Target, thioredoxin-1 from Sedimentisphaera: MNQESKATSIKELGSRIKNGTWLVMFAAEWSSPCMRQAEILEAVEDSLREMGLKTAQLSSENFPELAERWSILAYPTILIIRNGSVKCRLIGVQSAESIWKAADRINKKQN

Starting binder, a nanobody: EVQLVESGGGVVQPGGSLRLSCVASRINLRYYLVAWYRQTPGNQRDWLATISTDGITRYADSVKGRFTVSRDNAKNTVYLQMNSLRPEDTALYYCRDLDYGYWGQGTLVTVSS

Computed backbone of the complex, before any changes:
């Protein structure tokens, strides 16, 4: 069990994403596009970690308050969050390149 | 059917060099993020390096400065240049297209000392 990416407590995740850079995927559990996206995210995860990003995957059906708070209207949706502030939103299934480059771009910015 | 085939492994002395190749069929690697991994017996595969479609690279700390990933789109090939090899680099080496995630049989690198 990956304690970082598999955190199930909404309070724990909300507290942790206030610091650092996070890539958070919102998914529906029975969705074929979401399962596809999860496979892609798993494949790029080591490279994202090398950039300094932490990852998490949330079942939005179990976390409706977070989905509302962050305006998640479609699944899958990936957010890149820096110090608690949403910096990037990727809606729908994303290629590994798209995720990796978005992460690289945000990681390079120091504003 | 899509295949990624690794080659170029072999036996080399410590401090030596090898260049591994990853050749793809039925997909055009110029459009995909590609990564290299290695695996020792009884362990999970370790990520080593990633190269983007436009040549941006990232490396695991264990190989930074010694390994270089590159691509040749005309040959549909990604390379891993391995320099200053150490006995702990002995492993089966794999490439992977990170969108589809196919794994080959790998190519064995043995650094004997």
């Amino acid at each position: 069990m990956n304690q970082e990416s598999k955190a199930t407590s909404i309070k724990e995740l909300g507290s942790r994403i206030k610091n650092g850079t996070w890539l958070v995927m919102f998914a529906a559990e029975w969705s074929s596009p979401c399962m596809r996206q999860a496979e892609i995210l798993e494949a790029v995860e080591d490279s994202l970690r090398e950039m300094g990003l932490k990852t998490a995957q949330l079942s939005s059906e179990n976390f409706p308050e977070l989905a509302e708070r962050w305006s998640i209207l479609a699944y899958p949706t990936i957010l890149i969050i820096r110090n608690g502030s949403v910096k990037c939103r990727l809606i729908g299934v994303q290629s590994a390149e798209s995720i990796w480059k978005a992460a690289d771009r945000i990681n390079k910015k120091q504003n | 059917e899509v295949q990624l085939v690794e080659s170029g492994g072999g036996v080399v002395q410590p401090g030596g060099s090898l260049r591994l190749s990853c050749v793809a069929s039925r997909i055009n690697l110029r459009y995909y993020l590609v990564a290299w991994y290695r695996q020792t017996p009884g362990n999970q595969r370790d990520w080593l390096a990633t190269i983007s479609t436009d040549g941006i690279t990232r490396y695991a700390d264990s190989v930074k400065g010694r390994f270089t990933v590159s691509r040749d789109n005309a040959k549909n090939t990604v390379y891993l240049q391995m320099n200053s090899l150490r006995p702990e680099d002995t492993a089966l080496y794999y490439c992977r297209d990170l969108d589809y995630g196919y794994w080959g049989q790998g190519t064995l690198v043995t650094v004997s000392s």

The site on the target is mostly helical. One stretch runs from Arg36 through Ala43 and Val44 to Glu50 and Met51. Another holds Ala96, Glu97, Trp100 and Lys101, just after the loop residue Ser95. Numbering is sequential along each chain and follows no antibody scheme.

All structures and binding effects here are computed predictions, and none is measured. Each variant is built on and compared with the running best, initially the starting binder, and a substitution is carried forward only where stated.

## Variant 1: L98K

Problem. The binder's Leu98, in CDR3, packs against the target's Ala43 and Val44. What is the expected effect of L98K on binding?

Solution. It is expected to diminish binding greatly. The model finds no reliable pose, so the new contacts are unknown. A charged amine is probably a poor match for this nonpolar patch.

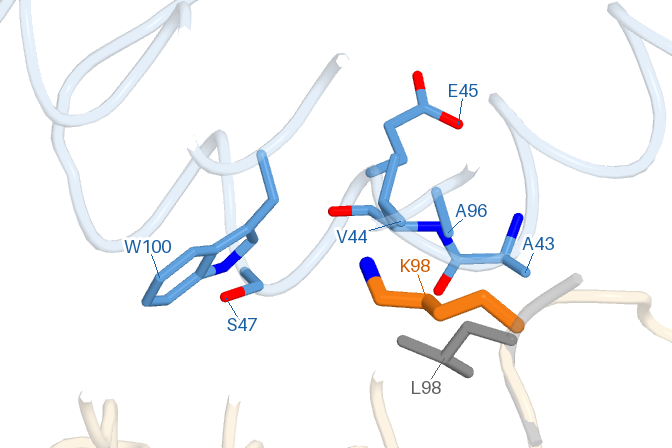
L98K laid onto the earlier design's pose near the target's Ala43 and Val44, with the old side chain gray, the new one orange and target residues blue. Dashes in these pictures mark polar contacts in a single prediction; some don't hold up in repeat predictions, and the text doesn't count them.

## Variant 2: L33W

Problem. Leu33, in the binder's CDR1, rests on the target's Ala96 and Trp100. What does L33W do to predicted affinity?

Solution. It lowers it sharply, and the complex cannot be placed with confidence. Tryptophan is also hydrophobic, but its double ring probably needs more room than this spot offers.

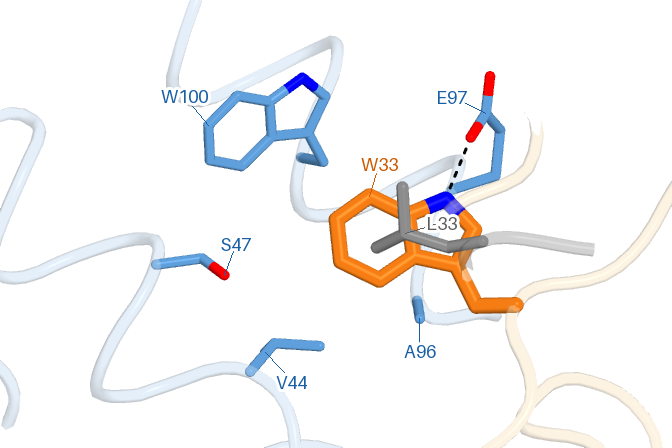
L33W with the target's Ala96, Glu97 and Trp100.

## Variant 3: S52G

Problem. The binder's Ser52, in CDR2, lies against the target's Trp100. With S52G, does predicted binding go down?

Solution. No, it holds about steady. Gly52 only grazes Trp100, while the binder's Arg96 picks up the target's Ala43. The serine's small contact seems to contribute little, or the gain elsewhere offsets its loss.

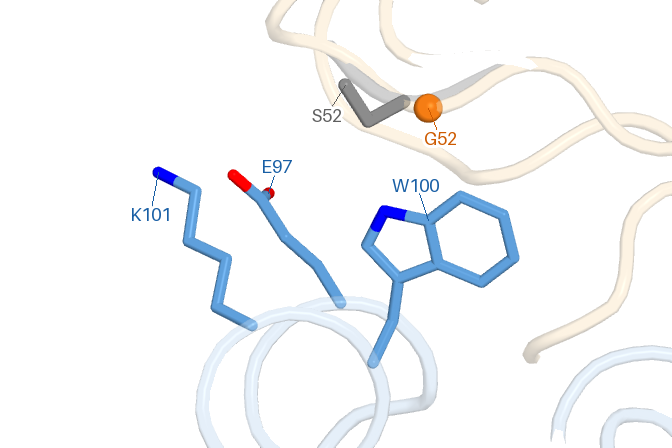
S52G with the target's Glu97, Trp100 and Lys101.

## Variant 4: D54N

Problem. Asp54, in the binder's CDR2, forms a salt bridge with the target's Lys101 but also sits near the like-charged Glu97. How is D54N expected to affect binding?

Solution. It is expected to diminish binding. Neutral Asn54 hardly reaches Lys101, although the binder's Trp47 gains a hydrogen bond to the target's Ser47. The salt bridge appears to be worth more than relief from the repulsion.

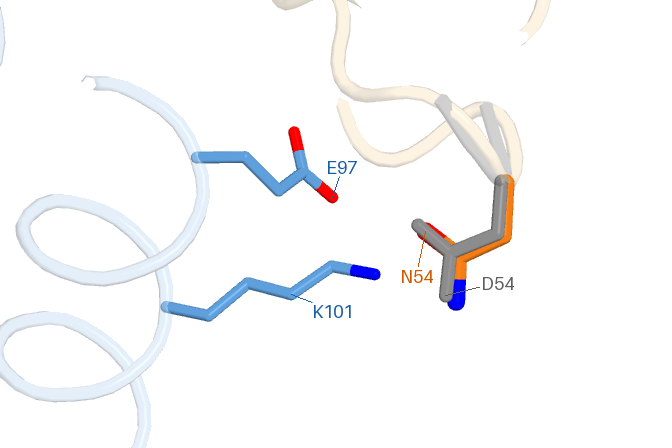
D54N with the target's Glu97 and Lys101.

## Variant 5: L98Y

Problem. The binder's Leu98 sits on the target's Ala43 and Val44. What does L98Y do to predicted affinity?

Solution. It lowers it greatly. Tyr98 keeps those partners and adds the target's Ala96, and the binder's Arg96 gains Ala43. However, the binder's Arg58 and Lys64 lose their salt bridges to the target's Glu50. The larger ring may shift the whole binder, disturbing distant contacts.

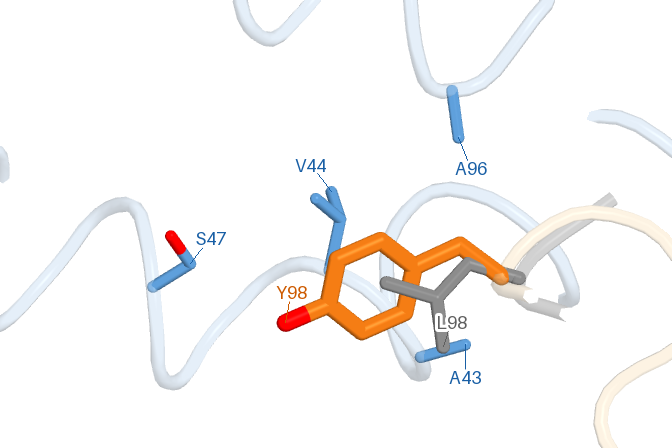
L98Y with the target's Ala43, Val44 and Ala96.

## Variant 6: Y100N

Problem. Tyr100, in the binder's CDR3, packs against the target's Arg36. With Y100N, does modelled binding go down?

Solution. Yes, it drops. Asn100 has no lasting contact with the target. The binder's Leu98 loses Val44, and its Asp99 loses Ser95 while gaining a hydrogen bond to the backbone of the target's Glu97. The ring probably gives the arginine a broad surface to lie on and helps position the loop.

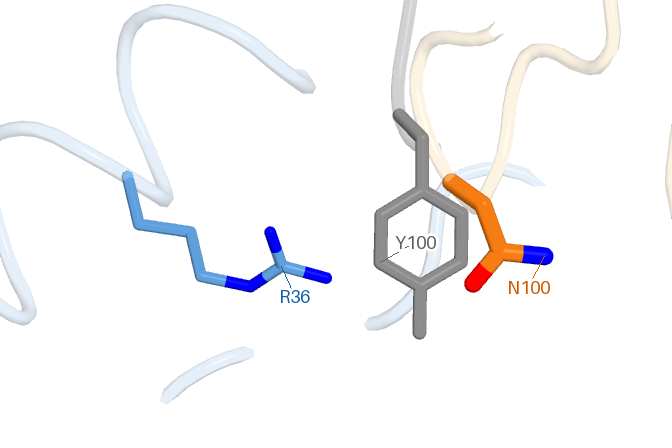
Y100N with the target's Arg36.

## Variant 7: Y59L

Problem. The binder's Tyr59, in CDR2, only brushes the target's Glu50. What effect is Y59L expected to have on binding?

Solution. It is expected to have essentially no effect. Leu59 is just as marginal a neighbour of Glu50, which suggests that this position lies outside the working interface.

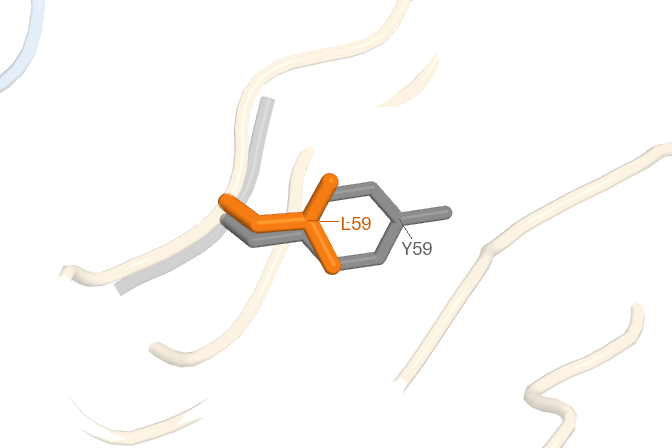
Y59L, with no target residue close enough to be drawn.

## Variant 8: D99E

Problem. The backbone of the binder's Asp99, in CDR3, hydrogen-bonds to the target's Arg36. Asp99 also packs on the target's Ser95 and Ala96 and hydrogen-bonds to the Ala96 backbone. What does D99E do to predicted affinity?

Solution. It raises it. Glu99 keeps the hydrogen bonds and the Ser95 contact, gives up packing on Ala96, and adds a salt bridge with Arg36. The binder's Arg96 also gains Ala43. The extra methylene probably brings the carboxylate within reach of the target's arginine. D99E is carried forward into the running best.

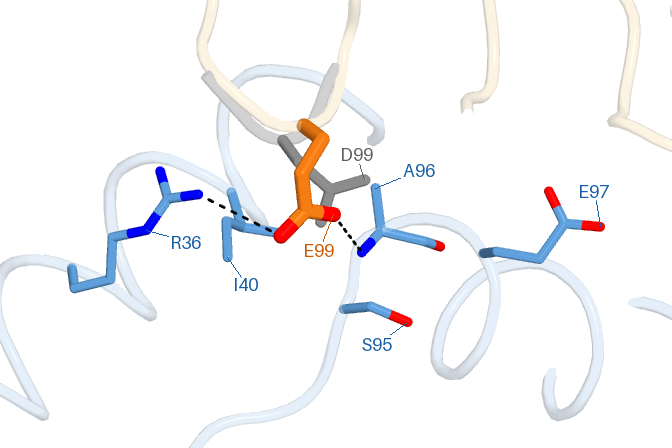
D99E with the target's Arg36, Ser95 and Ala96.

## Variant 9: S52K

Problem. The binder's Ser52 touches the target's Trp100. With S52K, does predicted binding go down?

Solution. Yes, it drops steeply, and no dependable pose emerges. Lysine is probably too long for the space beside Trp100, and it would bring positive charge near the target's Lys101.

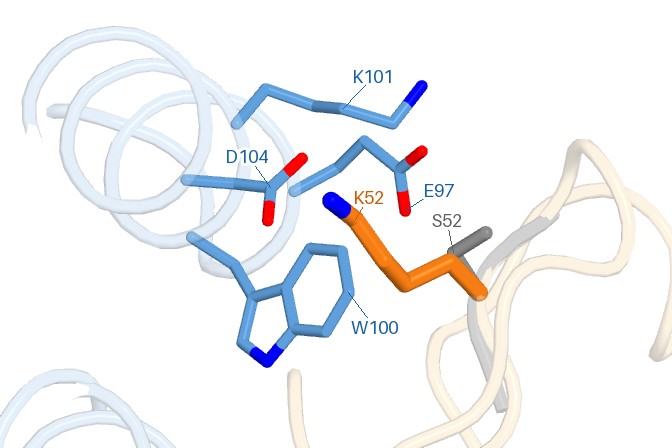
S52K laid onto the earlier design's pose near the target's Trp100 and Lys101.

## Variant 10: E99L

Problem. The binder's Glu99 pairs with the target's Arg36, touches Ser95 and hydrogen-bonds to the Ala96 backbone. What is the expected effect of E99L on binding?

Solution. It is expected to diminish binding greatly, and the model cannot settle on a complex. A leucine side chain forms neither salt bridges nor hydrogen bonds, so it likely leaves these polar partners unsatisfied.

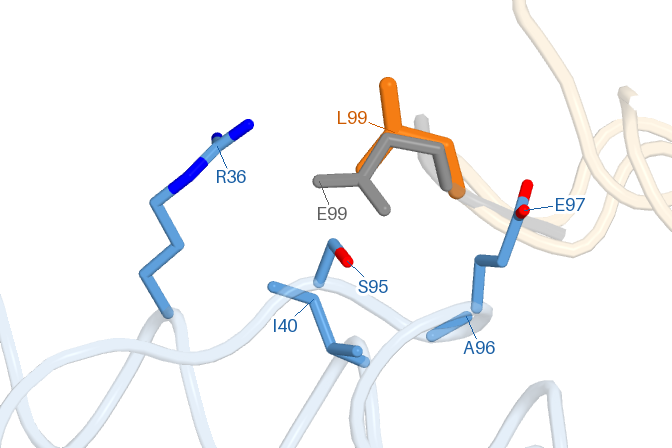
E99L with the target's Arg36, Ser95 and Ala96.

## Variant 11: Y100Q

Problem. The ring of the binder's Tyr100 lies against the target's Arg36. What does Y100Q do to computed affinity?

Solution. It lowers it. Gln100 finds no stable partner, and the binder's Leu33 loses a contact it makes with the target's Glu97 in the running best. Glutamine is longer than asparagine yet also falls short, suggesting that an amide cannot stand in for the ring.

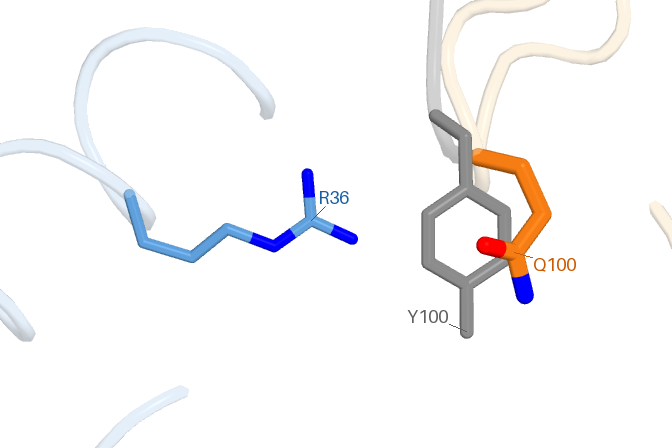
Y100Q with the target's Arg36.

## Variant 12: L33K

Problem. The binder's Leu33 packs on the target's Ala96, Glu97 and Trp100. With L33K, does predicted binding go down?

Solution. Yes, it falls a long way, leaving no trustworthy pose. Glu97 might look like a partner for lysine, but the spot seems to call for compact nonpolar packing against Ala96 and Trp100.

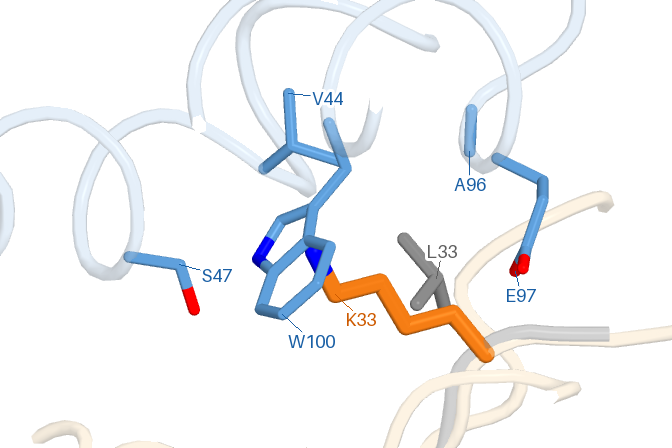
L33K laid onto the earlier design's pose near the target's Ala96, Glu97 and Trp100.

## Variant 13: L33W

Problem. The binder's Leu33 contacts the target's Ala96, Glu97 and Trp100. What is the expected effect of L33W now that the running best carries D99E?

Solution. It is again expected to diminish binding greatly, and the pose remains uncertain. The same result in both backgrounds supports the inference that tryptophan is too bulky here.

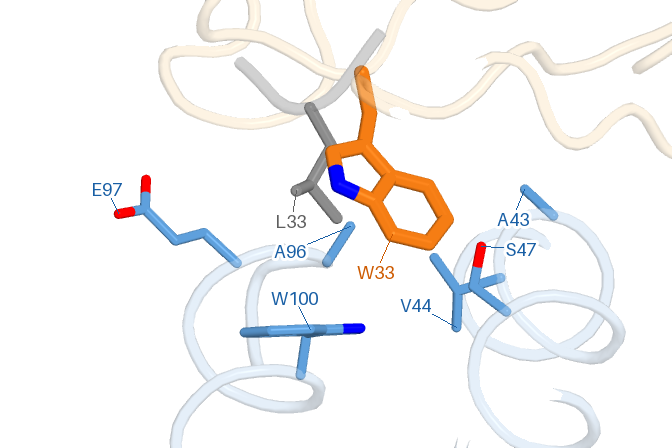
L33W with the target's Val44, Ala96, Glu97 and Trp100.

## Variant 14: E99R

Problem. The binder's Glu99 has a salt bridge to the target's Arg36, along with contacts at Ser95 and Ala96. What does E99R do to predicted affinity?

Solution. It lowers it sharply, and no convincing complex is found. Reversing the charge probably turns attraction to Arg36 into repulsion. Together with the leucine result, this points to a need for an acid.

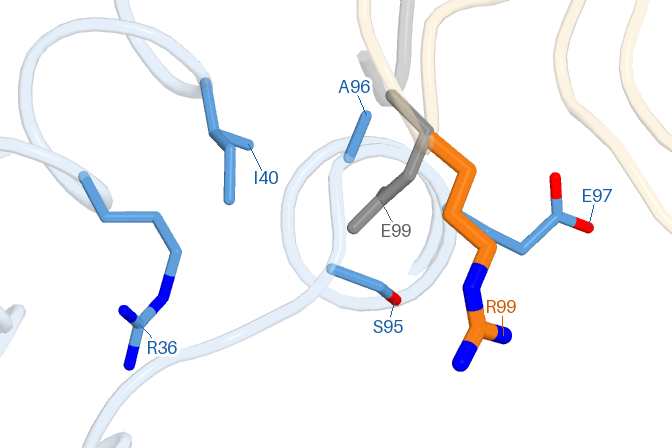
E99R with the target's Arg36, Ser95 and Ala96.

## Variant 15: S52I

Problem. The binder's Ser52 sits against the target's Trp100. With S52I, does modelled binding go down?

Solution. Yes, it drops greatly. Ile52 packs on both Trp100 and Lys101, and the binder's Tyr37 and Trp47 gain hydrogen bonds to the target's Asp46 and Ser47, respectively. These added contacts do not explain the result. Isoleucine may simply be too large to sit here without strain.

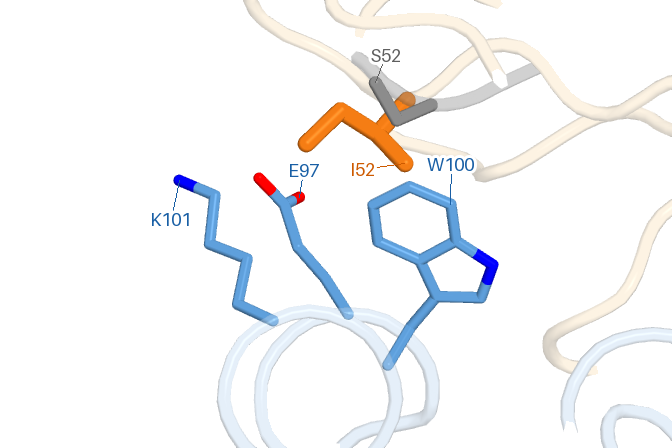
S52I with the target's Glu97, Trp100 and Lys101.

## Variant 16: R58L

Problem. In the running best, the binder's Arg58, in CDR2, packs on the target's Met51 and Trp100 and forms a salt bridge with Asp104. How is R58L expected to affect binding?

Solution. It is expected to enhance binding. Leu58 gives up the salt bridge and the Trp100 contact, and settles against the target's Ser47, Glu50 and Met51. A compact hydrophobic side chain probably fits this helix face well enough to outweigh an ion pair that water can compete for. R58L joins D99E in the running best.

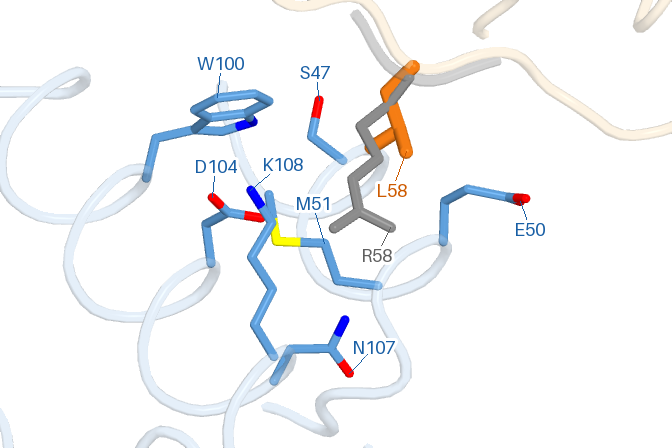
R58L with the target's Ser47, Glu50, Met51, Trp100 and Asp104.

## Variant 17: S52T

Problem. The binder's Ser52 still packs on the target's Trp100. What does S52T do to predicted affinity?

Solution. It raises it. Thr52 keeps that contact, and the binder's Thr50 and Leu58 now pack on Trp100 too. Threonine retains the hydroxyl and adds only a methyl group, which may fill a small gap that isoleucine and lysine overfill, although those were tried before R58L. S52T is carried forward with D99E and R58L.

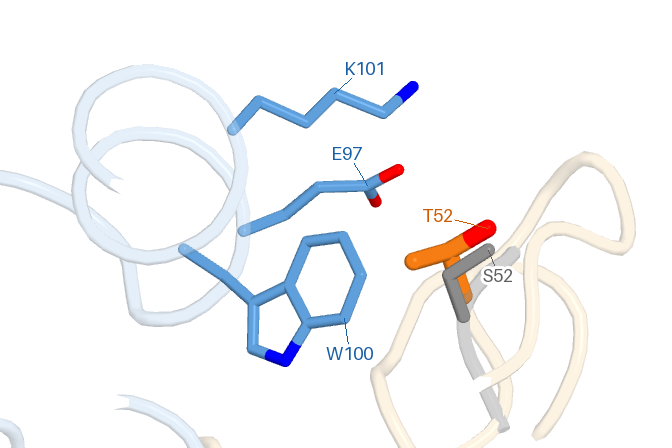
S52T with the target's Glu97, Trp100 and Lys101.

## Variant 18: L98I

Problem. In the running best, the binder's Leu98 packs on the target's Ala43. With L98I, does predicted binding go down?

Solution. Yes, it drops sharply. Ile98 keeps Ala43 and adds the target's Ala96. The binder's Trp47 gains packing on Ser47, and the backbone of its Thr53 gains a hydrogen bond to Glu97. The contacts do not account for the loss. Since lysine and tyrosine also fare badly, the position may depend on leucine's particular shape.

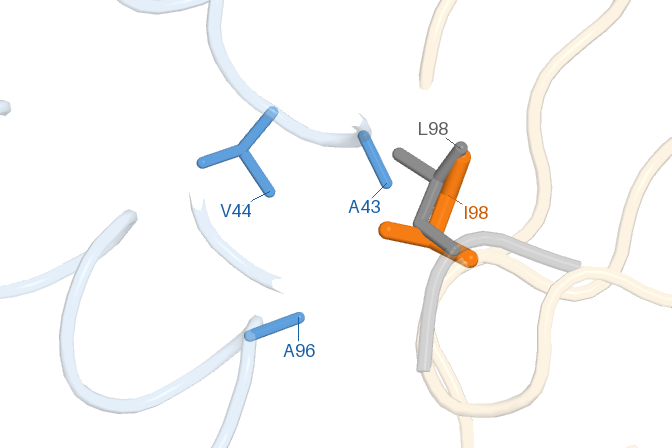
L98I with the target's Ala43, Val44 and Ala96.

## What this target wants from a binder

The best design overall carries S52T, R58L and D99E. It is predicted to bind far better than the starting binder, with a confidently modelled interface.

Final binder: EVQLVESGGGVVQPGGSLRLSCVASRINLRYYLVAWYRQTPGNQRDWLATITTDGITLYADSVKGRFTVSRDNAKNTVYLQMNSLRPEDTALYYCRDLEYGYWGQGTLVTVSS

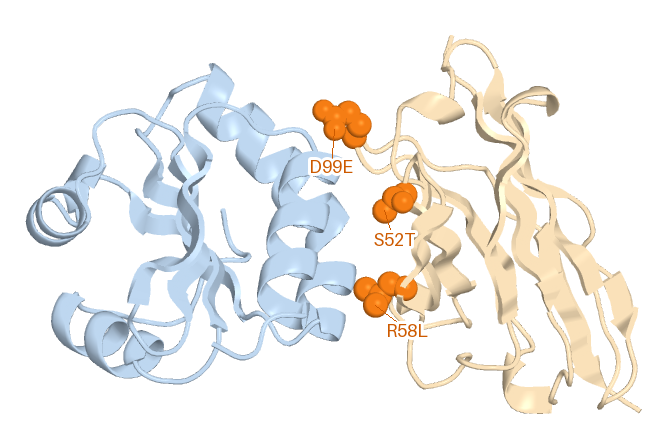
The whole final complex, with the target pale blue, the binder pale orange and the side chains that differ from the start as orange spheres.

The predictions favor close packing around the target's Trp100, supplied by the binder's Leu33, Thr50, Thr52, Ile56 and Leu58. Position 52 does best with a small side chain, threonine above all, and position 58 prefers leucine to arginine beside the target's Met51. Against the target's Ala43, leucine is favored at binder position 98 over every alternative tried.

Around this packing, the predictions favor an acid at binder position 99, preferably glutamate, and the tyrosine ring at 100, both facing the target's Arg36. They also favor keeping the binder's Asp54 opposite Lys101. The binder's Arg96 and Lys64 pair with the target's Glu42 and Glu50, though neither is tested by substitution, and position 59 seems to matter little.

The changes to avoid, by these predictions, are lysine at binder positions 33, 52 or 98, extra bulk at 33 or 98, anything as large as isoleucine at 52, loss of the acid at 54 or 99, and an amide in place of the ring at 100. Extra contacts alone are a poor guide, since even the swap of leucine for isoleucine at 98 adds some while sharply lowering predicted affinity.